Researcher: The target is a BolA family transcriptional regulator from Alphaproteobacteria, possibly a single domain of it: MPVSYDQISELLTKNMPDAKWELIDMVGDNNHWSLTITSEHFKGKPRVMQHKMVNEALKTILGGDLHALKITTKTEG

The starting design is an antibody Fv, numbered sequentially along each chain: VH: EVQLQESGPSLVKPSQTLSLTCSVTGDSVTDNYWSWIRKFPGNKLEYMGYISDEGNAHYHPSLKSRISITRDTSKNQYYLQLNSVTTEDTATYYCARIQFRYWGQGTSVTVSS VL: DIVLTQSPATLSVTPGDSVSLSCRASQSVSDLLHWYQQKSHESPRLLIKYIKHRASGIPSRFSGSGSGTDFTLSINSVETEDFGMYFCQQAKGANPTFGGGTKLEIK

The two are predicted to dock like this:
């Protein structure tokens, strides 16, 4: 199901207020998004746990409306 | 930071092939979608096509018969070839990462006898 | 292709004025509408993404609004560095298109 920029960005702002991110609609269909996200809370965690934190922040739309999300996590910059 | 820079000839004769290079730093050509856009005299911007993170190209239908976009992952570069140019292909050519946050400086190409 | 019509073609203003630039799409582009600034001899610069979200480093005097087919870029209290061309761009589907631009010039 298509998901708007606001649906994703509002969840990130609410659930990960420390994070900085770049969110791109890859093909112009509101259905294939790429997220690059940086958070202090990723430091010291393996990438699997970093991705789980993002998945938890977006859980209300993941697996249902938001089907294709490429996640890239960063601890700095 | 992501940086893009175009290079290639500034003058091309009609019926020849225009070949341009985009050199990318700060990101990998395998990690995103990489586009060519041109600006005609009179300030009209035209999207031309992209190459995907997997190396598959997509072209605007009006150009598909004469355009090719390719890449060299070892040099972190991608390329535009535009065949059978006419004076109507005179423009400033830009490379840009899709969503067009990052653009090259542009390279002016004149097609003239 | 989706046609974007920008108006006016030219705005002549004094620094300190507030302005609105219009972009109208020939069909709905959902939230996939972006705004760019281009100054002479420079590359386009992303100002506003997804109708209303300022790109990183863009001053708060720039704002975007609209929905469906009608979109507006607003500049509150124009500064001297704001003069130049402004383009809207839709990103719906495989073939992005740009508007014809609005020239913001000093008068």
């Amino acid at each position: 199901m298509p998901v708007s920029y606001d649906q994703i960005s509002e969840l990130l702002t609410k659930n990960m207020p420390d994070a900085k991110w770049e969110l791109i609609d890859m093909v112009g269909d509101n259905n294939h998004w790429s997220l690059t996200i940086t958070s202090e809370h990723f430091k010291g965690k393996p990438r699997v746990m970093q991705h789980k934190m993002v998945n938890e922040a977006l859980k209300t739309i993941l697996g249902g409306d938001l089907h294709a999300l490429k996640i890239t996590t960063k601890t700095e910059g | 930071e992501v940086q893009l820079q175009e290079s290639g000839p500034s003058l091309v004769k009609p019926s020849q092939t225009l070949s341009l290079t985009c050199s990318v730093t700060g990101d990998s050509v395998t990690d995103n979608y990489w586009s060519w856009i041109r600006k005609f005299p009179g300030n009209k911007l035209e999207y031309m096509g992209y190459i995907s993170d997997e190396g598959n190209a997509h072209y605007h239908p009006s150009l598909k018969s004469r355009i090719s976009i390719t890449r060299d992952t070892s040099k972190n570069q991608y390329y535009l070839q535009l065949n059978s140019v006419t004076t109507e292909d005179t423009a400033t050519y830009y490379c840009a990462r899709i969503q067009f946050r990052y653009w090259g400086q542009g390279t002016s190409v004149t097609v003239s006898s | 292709d989706i046609v974007l019509t920008q108006s006016p073609a030219t705005l002549s203003v004094t620094p300190g004025d507030s302005v609105s630039l219009s972009c109208r799409a020939s069909q709905s582009v959902s939230d996939l509408l972006h705004w760019y600034q281009q100054k002479s001899h420079e590359s386009p610069r992303l100002l506003i993404k997804y109708i209303k979200h300022r790109a990183s480093g863009i001053p708060s005097r720039f704002s975007g609004s609209g929905s469906g087919t009608d979109f507006t870029l607003s500049i509150n209290s124009v500064e001297t560095e704001d003069f130049g061309m402004y383009f809207c761009q839709q990103a719906k589907g495989a073939n992005p298109t740009f508007g014809g631009g609005t020239k913001l010039e000093i008068k």

How does it sit?

Modeller: The heavy chain meets the target's strand residues Glu22 to Asp25 and the loop residues Met26 and Val27. The light chain covers the rest of that loop, plus Asp25, Trp33 and the helical Tyr5 and Asp6. Every structure and outcome here is computed, with no experiment to confirm it.

Researcher: Light-chain Leu32, in CDR-L1, packs against target Asp25 and Gly28. How does L32Y affect the favourability of binding?

Modeller: Predicted favourability drops sharply, and no reliable pose emerges. Tyrosine may be too bulky so close to the target's loop.

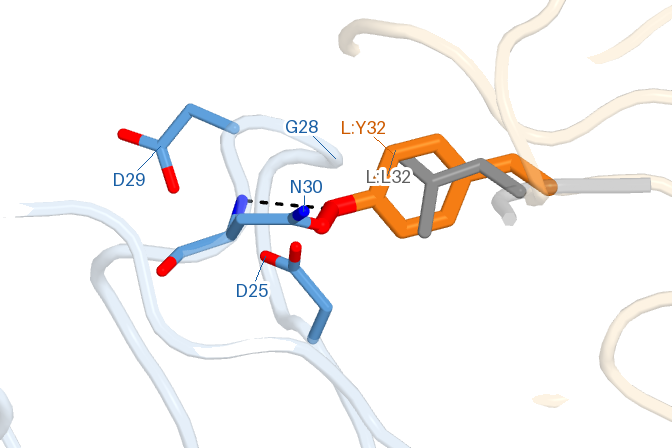
Light-chain L32Y near target Asp25 and Gly28, with the old side chain gray, the new one orange and target residues blue. Here and below, any dashes link polar atoms that lie close in one sampled model; the text goes by what most predictions agree on, which may be fewer bonds.

Researcher: Light-chain Asp31 hydrogen-bonds to target Asn30 and the Tyr5 backbone, while Gly93 in CDR-L3 bonds backbone to backbone with target Gly28. Is light-chain D31Q + G93P a help, a hindrance or neither?

Modeller: A major predicted hindrance, leaving the placement uncertain. Glutamine is longer and uncharged, and proline restricts the backbone and lacks an amide hydrogen, so either could be responsible.

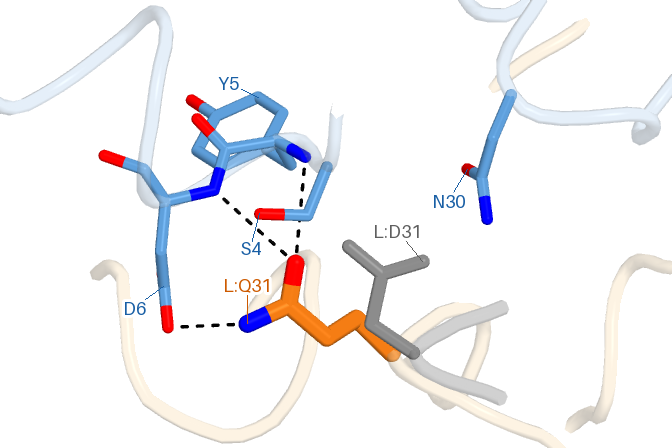
Light-chain D31Q near target Tyr5 and Asn30.

Researcher: Heavy-chain Arg101, in CDR-H3, forms a salt bridge with target Glu22. True or false: heavy-chain R101D + light-chain D31S, which also replaces that hydrogen-bonding aspartate, weakens binding.

Modeller: True, it is predicted to be much weaker, with no dependable pose. An acid may repel Glu22, and serine may not span both of Asp31's partners.

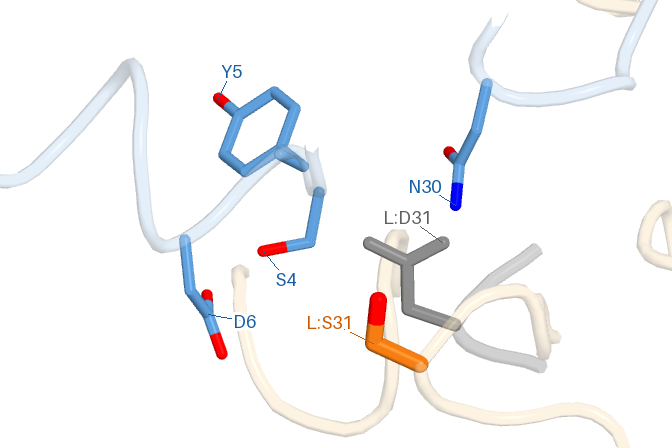
Light-chain D31S near target Tyr5 and Asn30.

Researcher: At those same contacts, what does heavy-chain R101E + light-chain D31F do to binding?

Modeller: Predicted affinity falls steeply, again without a trustworthy pose. Glutamate also reverses the charge, and phenylalanine's side chain cannot hydrogen-bond. Neither position is changed alone, so their shares are unknown.

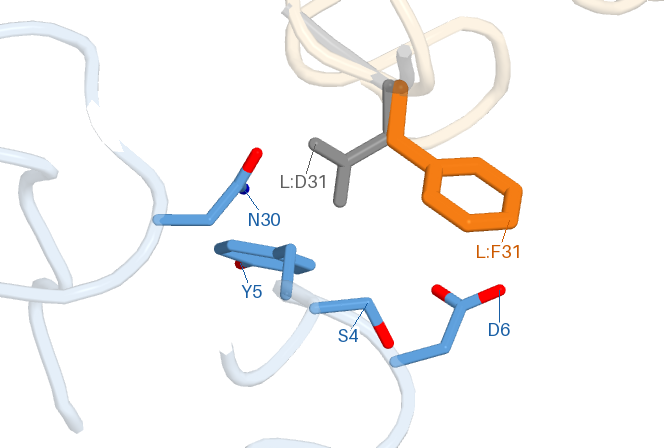
Light-chain D31F, laid onto the parent's pose, near target Tyr5 and Asn30.

Researcher: Heavy-chain Tyr33, in CDR-H1, rests on target Met26 and Val27, and light-chain Leu32 on Asp25 and Gly28. Your verdict on heavy-chain Y33R + light-chain L32M?

Modeller: A hindrance in the prediction. Arg33 keeps the packing and bonds to the Met26 backbone, Met32 additionally reaches target Asn30, and heavy-chain Ile98 gains target Ile24 and Met26. These gains don't explain the loss, though a charge beside nonpolar residues could be costly.

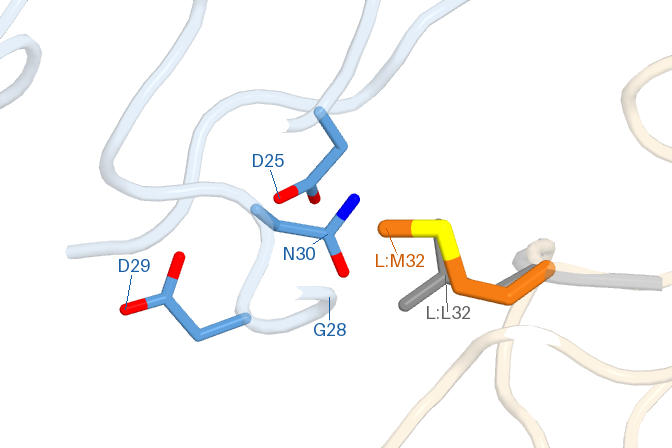
Light-chain L32M near target Asp25, Gly28 and Asn30.

Researcher: Heavy-chain Arg97, in CDR-H3, also pairs with target Glu22. True or false: heavy-chain R97Y + light-chain L32M, again replacing the leucine against Asp25 and Gly28, weakens binding.

Modeller: True, predicted binding is far weaker and no pose is convincing. The previous mutant docks with Met32, so the lost salt bridge is the likelier cause.

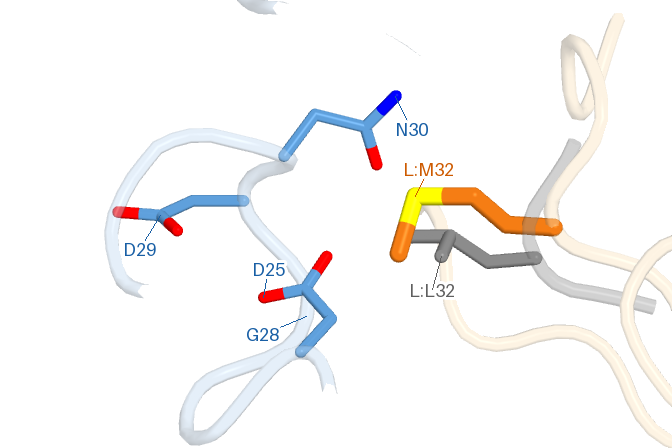
Light-chain L32M near target Asp25, Gly28 and Asn30.

Researcher: Light-chain Lys92, in CDR-L3, only grazes target Gly28. How does binding respond to K92Q?

Modeller: Its predicted favourability goes down. Glutamine grazes Gly28 too, so contacts offer no explanation. Perhaps a positive charge suits this aspartate-bearing loop.

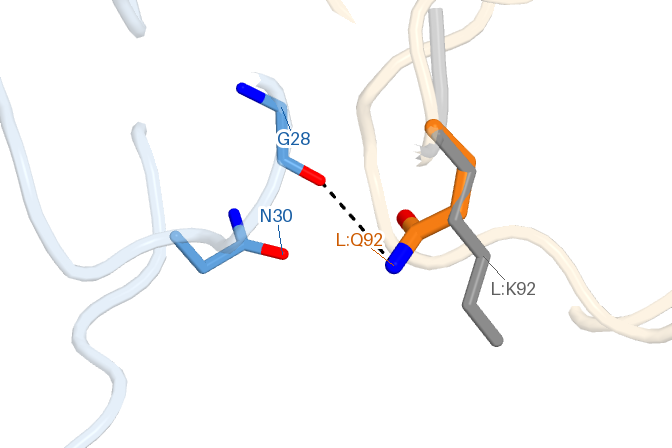
Light-chain K92Q near target Gly28 and Asn30.

Researcher: Does heavy-chain Y33L + light-chain K92Q help or hinder, replacing the ring on target Met26 and Val27 along with that lysine?

Modeller: It hinders predicted binding. Leu33 keeps Met26 but loses Val27, and Gln92 still brushes Gly28. Since K92Q is unfavourable alone, leucine's part is unclear.

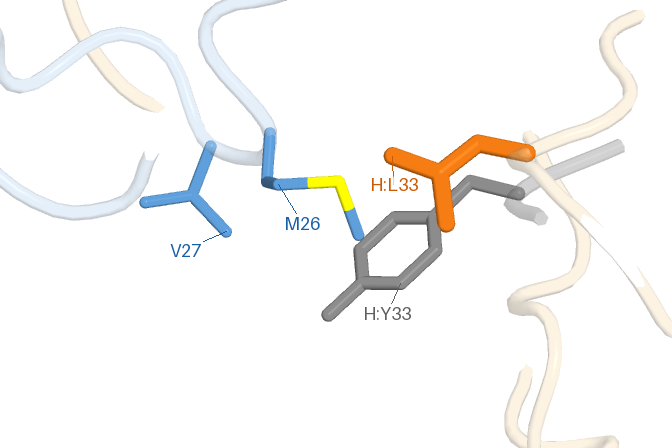
Heavy-chain Y33L near target Met26 and Val27.

Researcher: Heavy-chain Gln99, in CDR-H3, packs against target Ile24 and hydrogen-bonds to the Asp25 backbone. True or false: Q99G weakens binding.

Modeller: False, predicted binding strengthens, and this becomes the parent sequence. Glycine gives up the bond and scarcely meets Ile24, but neighbouring Ile98 now packs against target Met26. Extra room or flexibility probably lets CDR-H3 settle better.

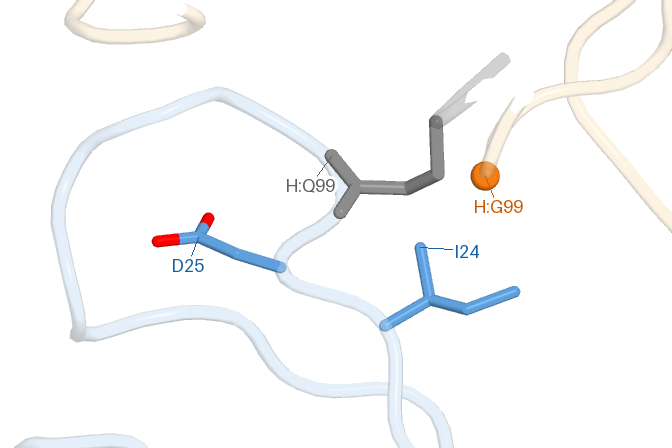
Heavy-chain Q99G near target Ile24 and Asp25.

Researcher: Heavy-chain Ile98 now lies against target Ile24 and Met26, and light-chain Ser30 hydrogen-bonds to target Asn30. How does heavy-chain I98H + light-chain S30D affect binding?

Modeller: Predicted favourability is essentially unaffected, so the parent stays. His98 loses Ile24 but packs against Met26 and bonds to its backbone, while Asp30 loses the bond to Asn30. A gain and a loss may cancel.

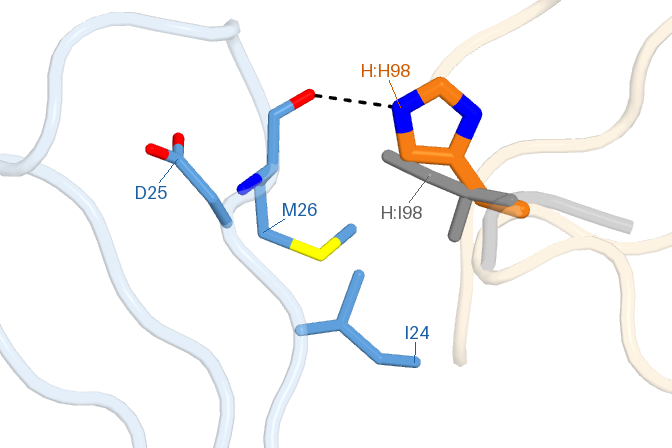
Heavy-chain I98H near target Ile24, Asp25 and Met26.

Researcher: In this parent, heavy-chain Tyr33 packs against target Met26, and light-chain Leu32 against Asp25 and Gly28. Your verdict on heavy-chain Y33F + light-chain L32N?

Modeller: A predicted hindrance. Phe33 keeps Met26, whereas Asn32 trades its packing for a hydrogen bond to Asp25. That may be a poor exchange, though the edits aren't separated.

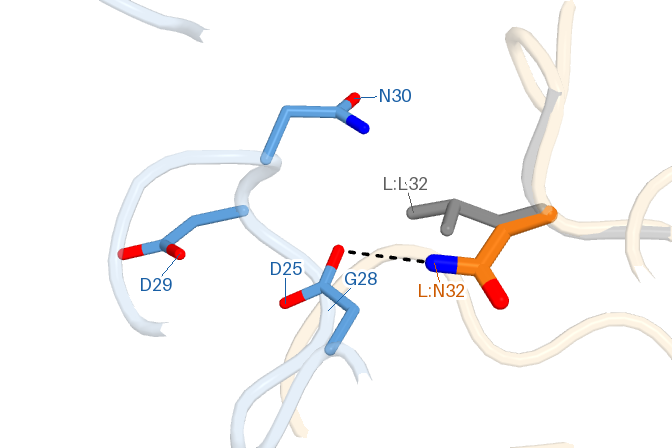
Light-chain L32N near target Asp25 and Gly28.

Researcher: Heavy-chain Asn32 has no consistent target contact, unlike Tyr33 on Met26. True or false: heavy-chain N32M + Y33F weakens binding.

Modeller: False, it is predicted to bind more strongly, and both edits join the parent sequence. Met32 and Phe33 each pack against target Met26, plausibly making a fuller nonpolar cover, but neither can be credited alone.

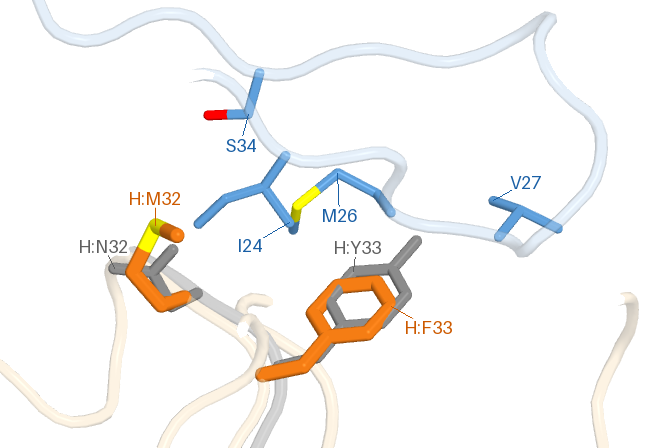
Heavy-chain N32M + Y33F near target Ile24, Met26, Val27 and Ser34.

Researcher: Light-chain Ala94, in CDR-L3, just brushes target Val27. What does A94T do to binding?

Modeller: Predicted affinity hardly moves, and alanine stays. Threonine's contact is equally faint, suggesting a peripheral position.

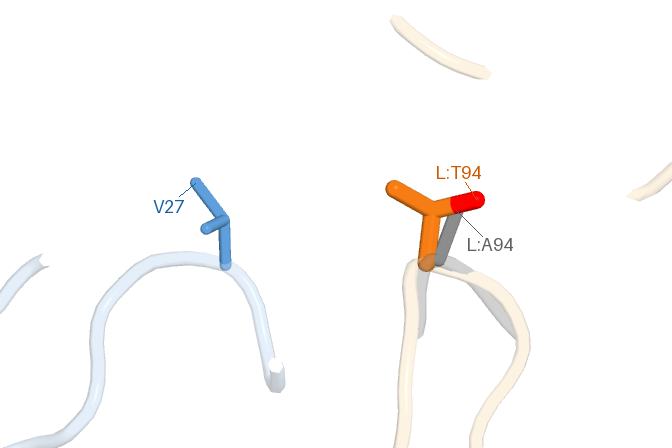
Light-chain A94T near target Val27.

Researcher: Heavy-chain Ile98 still packs against target Ile24 and Met26, while light-chain Leu33 makes no lasting target contact. Is heavy-chain I98H + light-chain L33F a help or a hindrance?

Modeller: A predicted help, and both enter the parent sequence. His98 packs against Met26 and bonds to the Asp25 and Met26 backbones. Light-chain Phe33 stays off the target, but its neighbour Leu32 gains target Asn30. Histidine may satisfy exposed backbone groups while phenylalanine shifts CDR-L1.

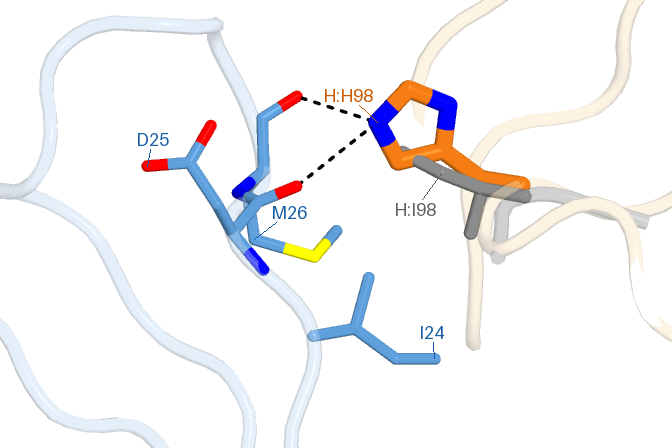
Heavy-chain I98H near target Ile24, Asp25 and Met26.

Researcher: Heavy-chain Phe33 now covers target Met26 and Val27, and His98 holds those backbone bonds. True or false: heavy-chain F33Y + H98I weakens binding.

Modeller: True, predicted binding weakens. Tyr33 keeps both contacts, while Ile98 packs against Met26 without the bonds. That points towards histidine mattering, although the added hydroxyl could also contribute.

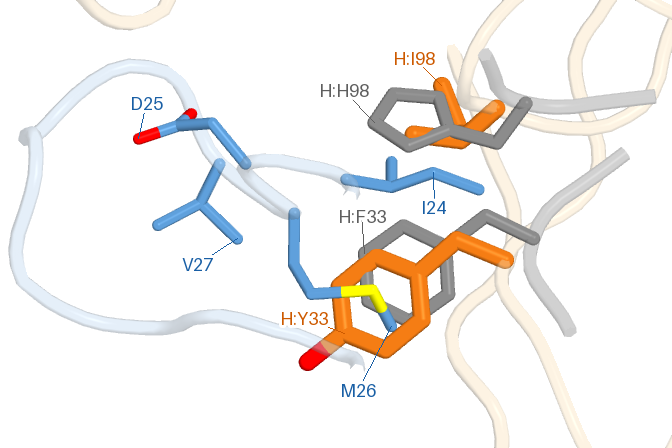
Heavy-chain F33Y + H98I near target Ile24, Asp25, Met26 and Val27.

Researcher: Which design is best overall?

Modeller: The one with heavy-chain N32M + Y33F + I98H + Q99G and light-chain L33F, predicted to bind far better than the start, with a confidently modelled interface: VH: EVQLQESGPSLVKPSQTLSLTCSVTGDSVTDMFWSWIRKFPGNKLEYMGYISDEGNAHYHPSLKSRISITRDTSKNQYYLQLNSVTTEDTATYYCARHGFRYWGQGTSVTVSS VL: DIVLTQSPATLSVTPGDSVSLSCRASQSVSDLFHWYQQKSHESPRLLIKYIKHRASGIPSRFSGSGSGTDFTLSINSVETEDFGMYFCQQAKGANPTFGGGTKLEIK

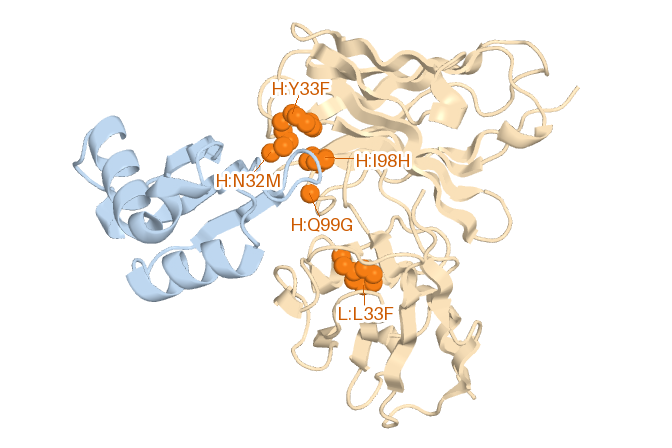
The final complex, with the target pale blue, the binder pale orange and side chains that differ from the start as orange spheres.

Researcher: What does this target want from a binder?

Modeller: The predictions favour nonpolar cover for target Met26 and Val27, supplied by heavy-chain Met32 and Phe33. They also favour heavy-chain His98 bonding to the target backbone, with glycine next to it. Opposite charges meet the target's Glu22, Lys70 and Asp6, through heavy-chain Arg97, heavy-chain Asp53 and light-chain Lys52 respectively.

On the light chain, they favour keeping Ser30 and Asp31 for hydrogen bonds to target Asn30, a medium-sized nonpolar Leu32, Lys92, and Gly93 against target Gly28. Light-chain Tyr50 and His53 pack against target Tyr5, though no mutant tests them.

The clearest things to avoid are tyrosine at light-chain 32 and glutamine at light-chain 92. Acids at heavy-chain 101 and replacements of heavy-chain Arg97 or light-chain Asp31 also look risky, although that evidence comes only from paired edits.